The target was a DUF4351 domain-containing protein from Methanosarcinales, possibly a single domain of the full protein. Its binding site was a helical surface of mixed nonpolar, polar and charged side chains.

Target sequence: MIEDKLLKQSPLYDDLMEEGIEKGAEKSIITVLSARFGSVSARVSERIHSLRGRNSALLDELIKLAATVKDLSEFERKLDKMG

Starting minibinder, 94 residues: SDEVDEMIGLLEELVEAKGDEEAIQRIFRRAYSLLESMPDTVSVEDAEELVENIEEFGERAEDNPYLYGLQIALAVAANALLDEAEEAEEEEAS

Modelled complex:
Amino acid sequence: MIEDKLLKQSPLYDDLMEEGIEKGAEKSIITVLSARFGSVSARVSERIHSLRGRNSALLDELIKLAATVKDLSEFERKLDKMG
Amino acid sequence: SDEVDEMIGLLEELVEAKGDEEAIQRIFRRAYSLLESMPDTVSVEDAEELVENIEEFGERAEDNPYLYGLQIALAVAANALLDEAEEAEEEEAS
Repeated sequence: MIEDKLLKQSPLYDDLMEEGIEKGAEKSIITVLSARFGSVSARVSERIHSLRGRNSALLDELIKLAATVKDLSEFERKLDKMG
Repeated sequence: SDEVDEMIGLLEELVEAKGDEEAIQRIFRRAYSLLESMPDTVSVEDAEELVENIEEFGERAEDNPYLYGLQIALAVAANALLDEAEEAEEEEAS
């Protein structure tokens, strides 16, 4: 059983925190796109999911992109370019 | 304005709904729609109030990556409204 203090000092804690951040960012991107354009295709969802574990700053850029693109096609094109 | 008051209320609902993903999606959709419906009629004062309240929401949500990501999207939209409002005011003053 890892207490909060001990957990925060371990490599496992770093992995869990990064995973939580990435999960949150992924959900944010999908929520924003869904609010703006309706449904989000399984392809787009899987592509965003595949970016987890790579670079959390990239996911932040995707949140801003999701808020600024004019349609899903533009988002998909720019997402593929990031790949 | 009535729209600013509604946005403030929606931001409070988002904070209170953390952990309830379906509620967050519904509330965010309403919040984002509200920003989209305001673009050309918003005063600089109202747009500044929106930006400030969205920033405060971000501070209250910083320990929740999902809500913080949603705050980023709202902030982008609200700053666009502020830019439009400031541009309109500058033209009136010229």

Every structure described here, and every gain, loss or lack of effect, was computed rather than measured.

The binder met the target with two helices. From helix 2, E21 formed a salt bridge with target K27, F28 lay against target T31, V32 and A35, R29 reached target S34 and A35, and Y32 hydrogen-bonded to target R36 and the backbone of A67. From helix 4, P65 touched target I21, while Y66 and L70 shared the surface around target S28 and T31. Further along, I72 met target I63 and K64, A73 met target V32, and V76 met target A67. This design was the first reference, meaning the best design so far, from which each candidate was made and against which it was judged.

The first candidate carried V76Y, in helix 4, and the change was predicted to be harmless. Tyrosine extended valine's contact with target A67 to K64 and T68, but binder I72 lost target K64 and binder Y66 lost a backbone hydrogen bond to target S28. Gains and losses may have cancelled, and the reference stood.

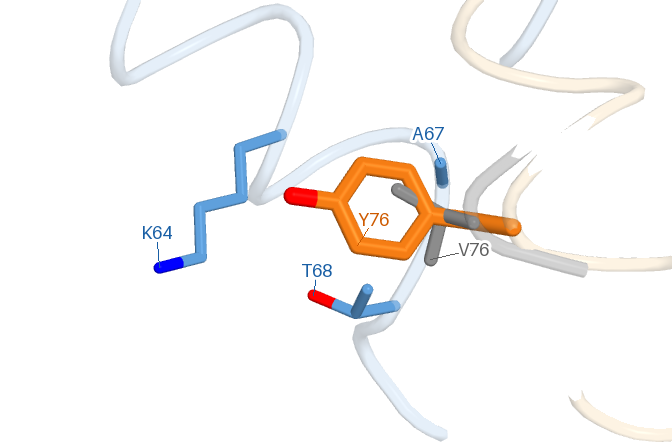
V76Y beside target K64, A67 and T68, with the old side chain in gray, the new one in orange and target residues in blue. The close-ups each come from a single predicted structure, whose polar contacts are dashed; the discussion ignores those that don't recur across predictions.

When Q71L accompanied V76Y, the modelled interaction got stronger. Y76 now touched only target K64, a few contacts elsewhere disappeared, and neither glutamine nor leucine at binder position 71 held a steady target contact. Comparison with V76Y alone pointed to Q71L as the difference, at least alongside the tyrosine. Leucine may have stabilized or repositioned helix 4, though the contacts did not explain the gain. Both changes entered the reference.

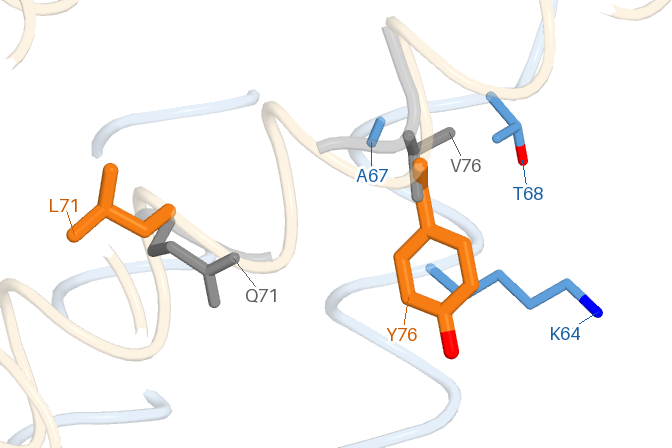
V76Y and Q71L, with target K64, A67 and T68.

The loop changes G19D and E62K together left the modelled interaction about as strong as before. Neither position engaged the target steadily before or after, which probably explains why altering their charges mattered little. Neither change was kept.

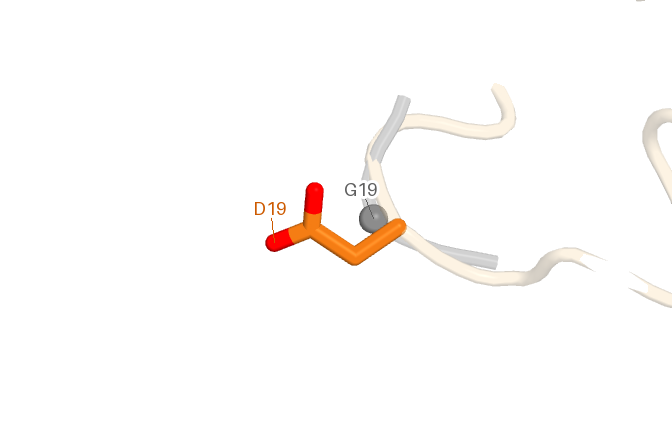
G19D, with no target residue near enough to be drawn.

Pairing Y32Q with Y76Q was predicted to be harmful. Binder Q32 still rested against target R36 but lost the hydrogen bonds to it and to the backbone of target A67. Binder Q76 touched target K64, A67 and T68. Glutamine can form hydrogen bonds but lacks tyrosine's reach and rigid ring, so either replacement could have been responsible.

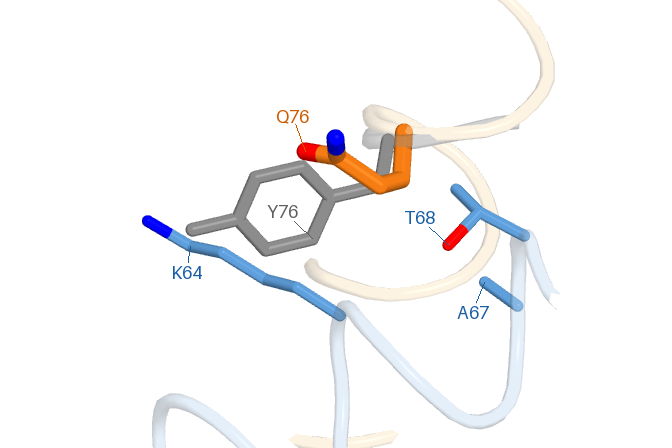
Y76Q beside target K64, A67 and T68.

With E21W and R29N, both in helix 2, the modelled interaction became much weaker. Tryptophan stayed against target K27 but could not form the salt bridge, while asparagine preserved the contact with target A35. The lost charge pair, the bulky ring and the removal of arginine were all possible causes that this candidate could not separate.

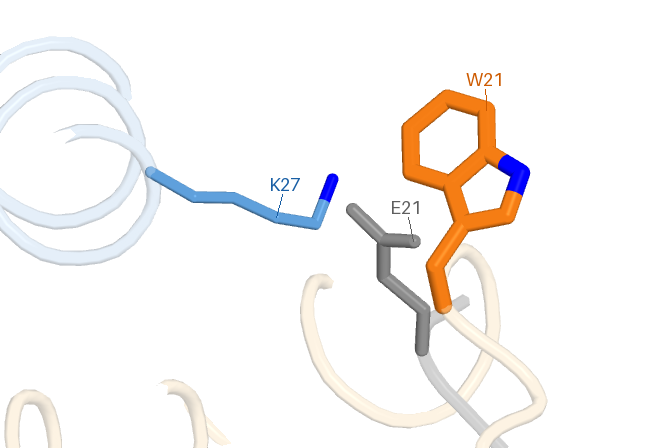
E21W next to target K27.

The combination of F28V and L70K was predicted to be very harmful. The smaller V28 no longer reached target V32, and K70, although it hydrogen-bonded to target S28, brought a charge to where leucine had covered target S28 and T31. Binder Y32 also lost its hydrogen bonds, and binder P65 left target I21. The pair seemed to disturb the fit across the interface.

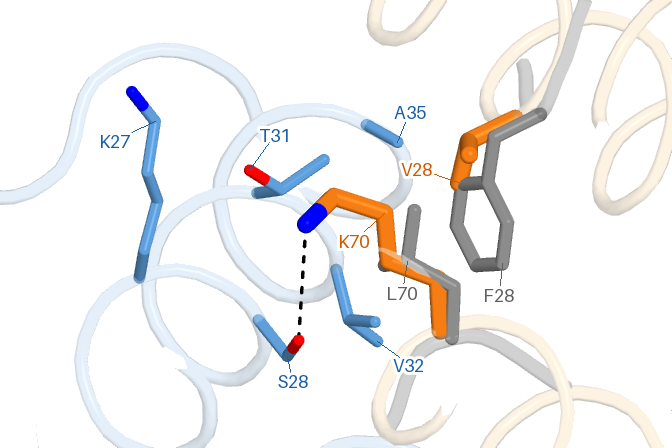
L70K and F28V, with target K27, S28, T31, V32 and A35.

A candidate bearing L10Y and Y66F gave a weaker modelled interaction. Position 10, in binder helix 1, had no lasting target contact in either form. F66 remained against target K27 and S28 and added G24, but lost both the packing and the hydrogen bond with target T31. The missing hydroxyl was the likelier cause, although an effect of L10Y on the fold could not be excluded.

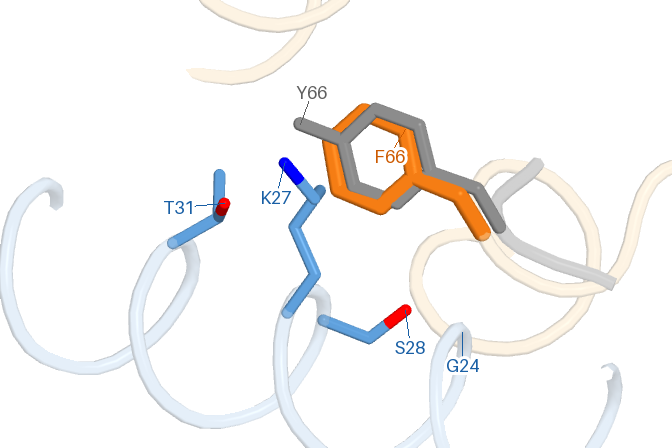
Y66F near target G24, K27, S28 and T31, with the old binder laid onto the new pose.

Y66L, made alone, was predicted to be strongly harmful. Leucine still touched target K27 and S28, but gave up all contact with target T31 and the backbone hydrogen bond to S28. Hydrophobic character alone was apparently insufficient here, and the position seemed to need a broad ring bearing a polar group.

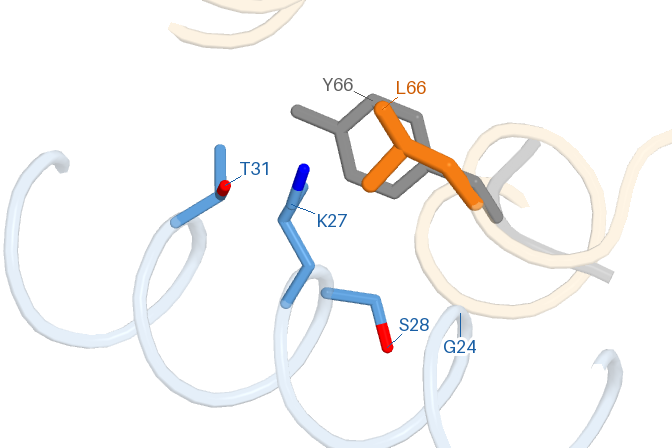
Y66L among target G24, K27, S28 and T31.

The single change E21Q was predicted to be harmless. Glutamine lay against target K27 as glutamate had, with a hydrogen bond replacing the salt bridge. A negative charge therefore seemed dispensable here, but with no gain the reference retained E21.

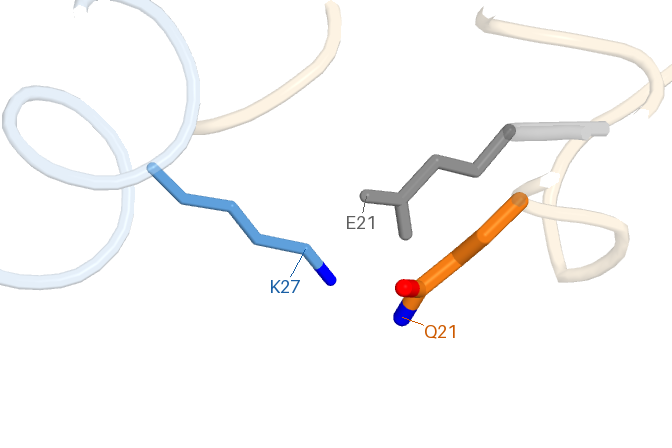
E21Q next to target K27.

Y76F weakened the modelled interaction. Phenylalanine kept the contact with target K64 and added I63, so the contacts did not account for the loss. Since the two side chains differ only by a hydroxyl, the result suggested that a polar tip suited this partly charged patch.

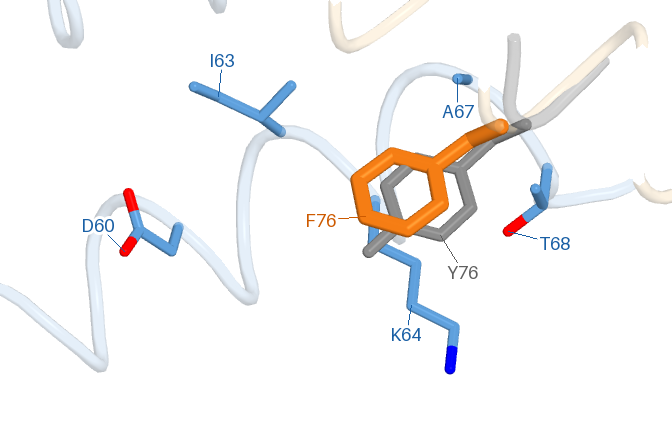
Y76F with target D60, I63, K64, A67 and T68.

After E21L, the modelled interaction was essentially unchanged. Leucine gave up the salt bridge but still leaned on target K27, presumably along the lysine's hydrocarbon stem. Like E21Q, this change was not adopted, and it made the missing salt bridge an unlikely sole explanation for the result with E21W and R29N.

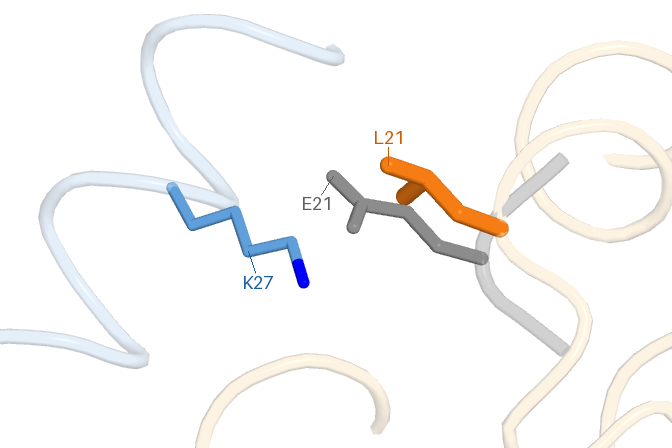
E21L next to target K27.

Introducing F28M with Y66D was predicted to be very harmful. The complex could not be modelled reliably, so the new contacts were unknown. The pair removed one ring from target V32 and A35 and another from target K27, S28 and T31. The sensitivity of binder position 66 made the short, charged aspartate a suspect, but methionine's share remained unresolved.

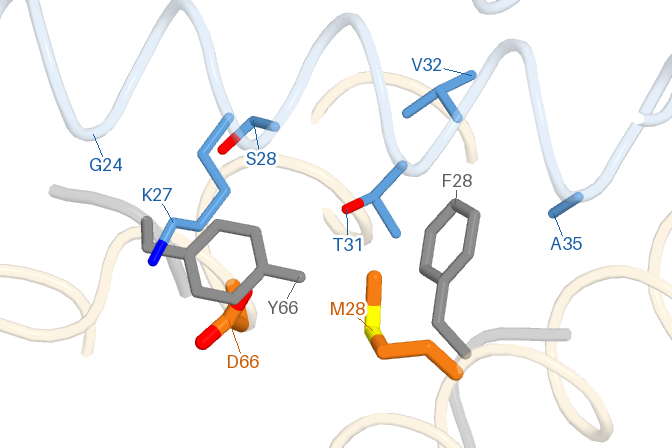
Y66D and F28M laid onto the earlier design's pose, with target G24, K27, S28, T31, V32 and A35.

L70F together with Y76F made the modelled interaction far weaker, and the binder's placement became uncertain. Y76F alone had cost less, which suggested that L70F added to the damage. A rigid ring may have been too large for the space leucine occupied against target S28 and T31.

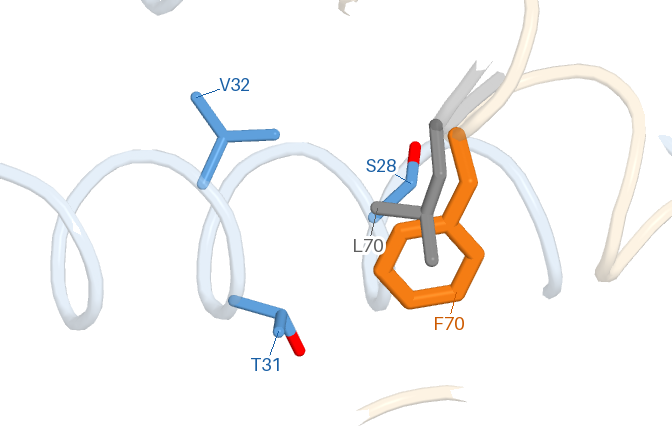
L70F near target S28, T31 and V32.

For E21L combined with L70A, the prediction was severe harm, again without a trustworthy bound structure. Because E21L had been harmless alone, suspicion fell on L70A, which probably left a gap over target S28 and T31. Charged, larger and smaller replacements for binder L70 had all fared badly, though always beside a second change.

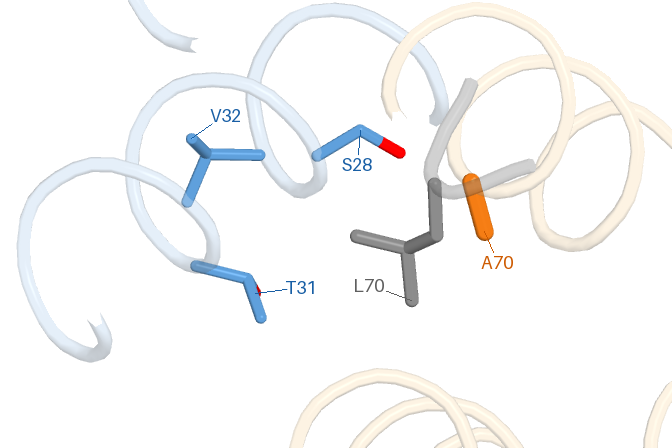
L70A near target S28, T31 and V32.

I72K, in helix 4, was predicted to be helpful. Lysine preserved isoleucine's contact with target I63 and added a salt bridge to target D60. Binder Y76 also gained a hydrogen bond to D60 and contact with I63, while binder Y66 lost its backbone hydrogen bond to target S28. A hydrocarbon stem ending in a positive charge appeared well matched to a nonpolar residue beside an acidic one. This candidate became the reference.

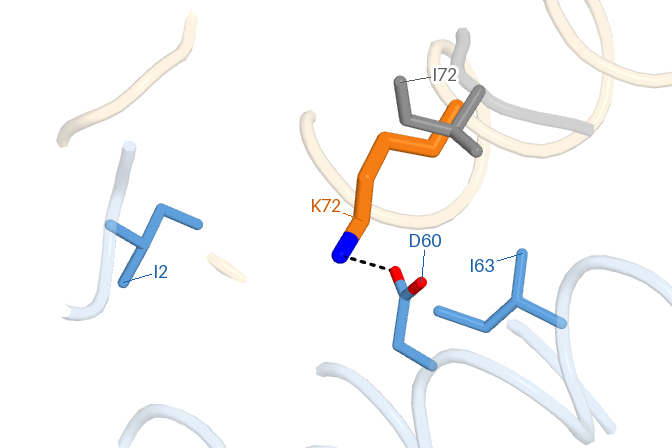
I72K with target I2, D60 and I63.

Y66W left the modelled interaction about level with the new reference. Tryptophan retained contact with target K27 and S28 and a hydrogen bond to target T31, and restored the backbone bond to S28. It no longer packed against T31, and binder E21 lost its packing against K27. The result fitted a preference for a ring able to donate a hydrogen bond, and the reference kept Y66.

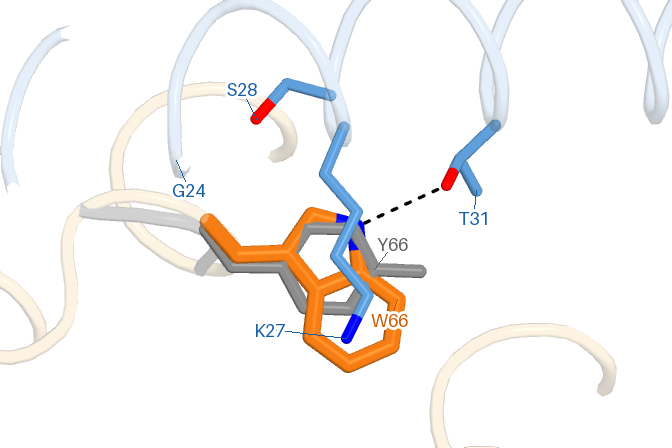
Y66W among target G24, K27, S28 and T31.

With E21Y and Y76M, the modelled interaction got much weaker. Binder Y21 touched target K27 without a salt bridge. Methionine kept target K64 but exchanged I63 and the hydrogen bond to D60 for contacts with A67 and T68. Earlier results made the loss of Y76 a plausible cause, though a bulky ring at binder position 21 may also have contributed.

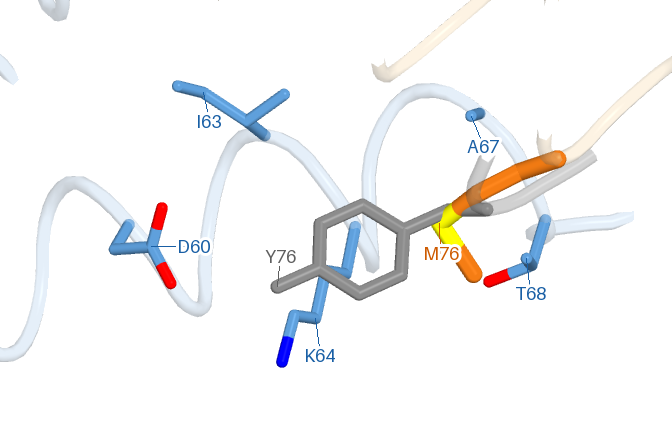
Y76M with target D60, I63, K64, A67 and T68.

The best design overall carried Q71L, I72K and V76Y. Its interface was modelled with confidence, and its predicted interaction was far stronger than that of the starting design.

Final sequence: SDEVDEMIGLLEELVEAKGDEEAIQRIFRRAYSLLESMPDTVSVEDAEELVENIEEFGERAEDNPYLYGLLKALAYAANALLDEAEEAEEEEAS

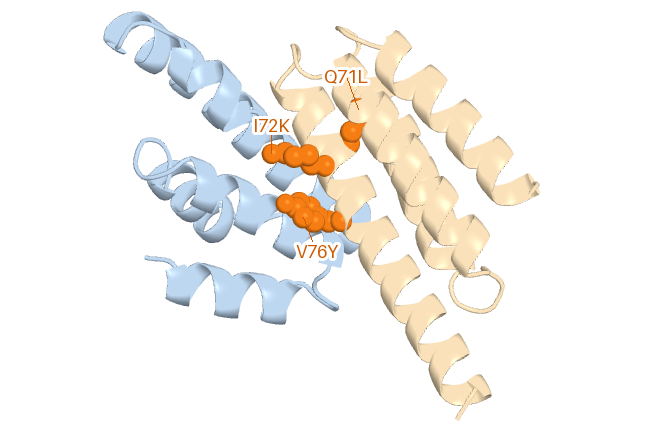
The whole final complex, with the target in pale blue, the binder in pale orange and the side chains changed by Q71L, I72K and V76Y as orange spheres.

Against this target, the predictions favored an interface carried by binder helices 2 and 4. Over target S28 and T31, they favored leucine at binder position 70 and a hydrogen-bonding aromatic residue, tyrosine or tryptophan, at 66. Around target D60, I63 and K64, they favored lysine at 72 and tyrosine at 76, supported by leucine at 71 despite its lack of direct contact. Binder F28, over target V32 and A35, and binder Y32, bonded to target R36 and A67, appeared worth preserving, although neither was changed alone. Binder position 21 accepted glutamate, glutamine or leucine, and the loop changes were tolerated. The predictions argued against removing the hydroxyl at 76 or the polar ring at 66 and, less certainly because the evidence came from paired changes, against resizing or charging position 70 or placing a bulky aromatic residue at 21.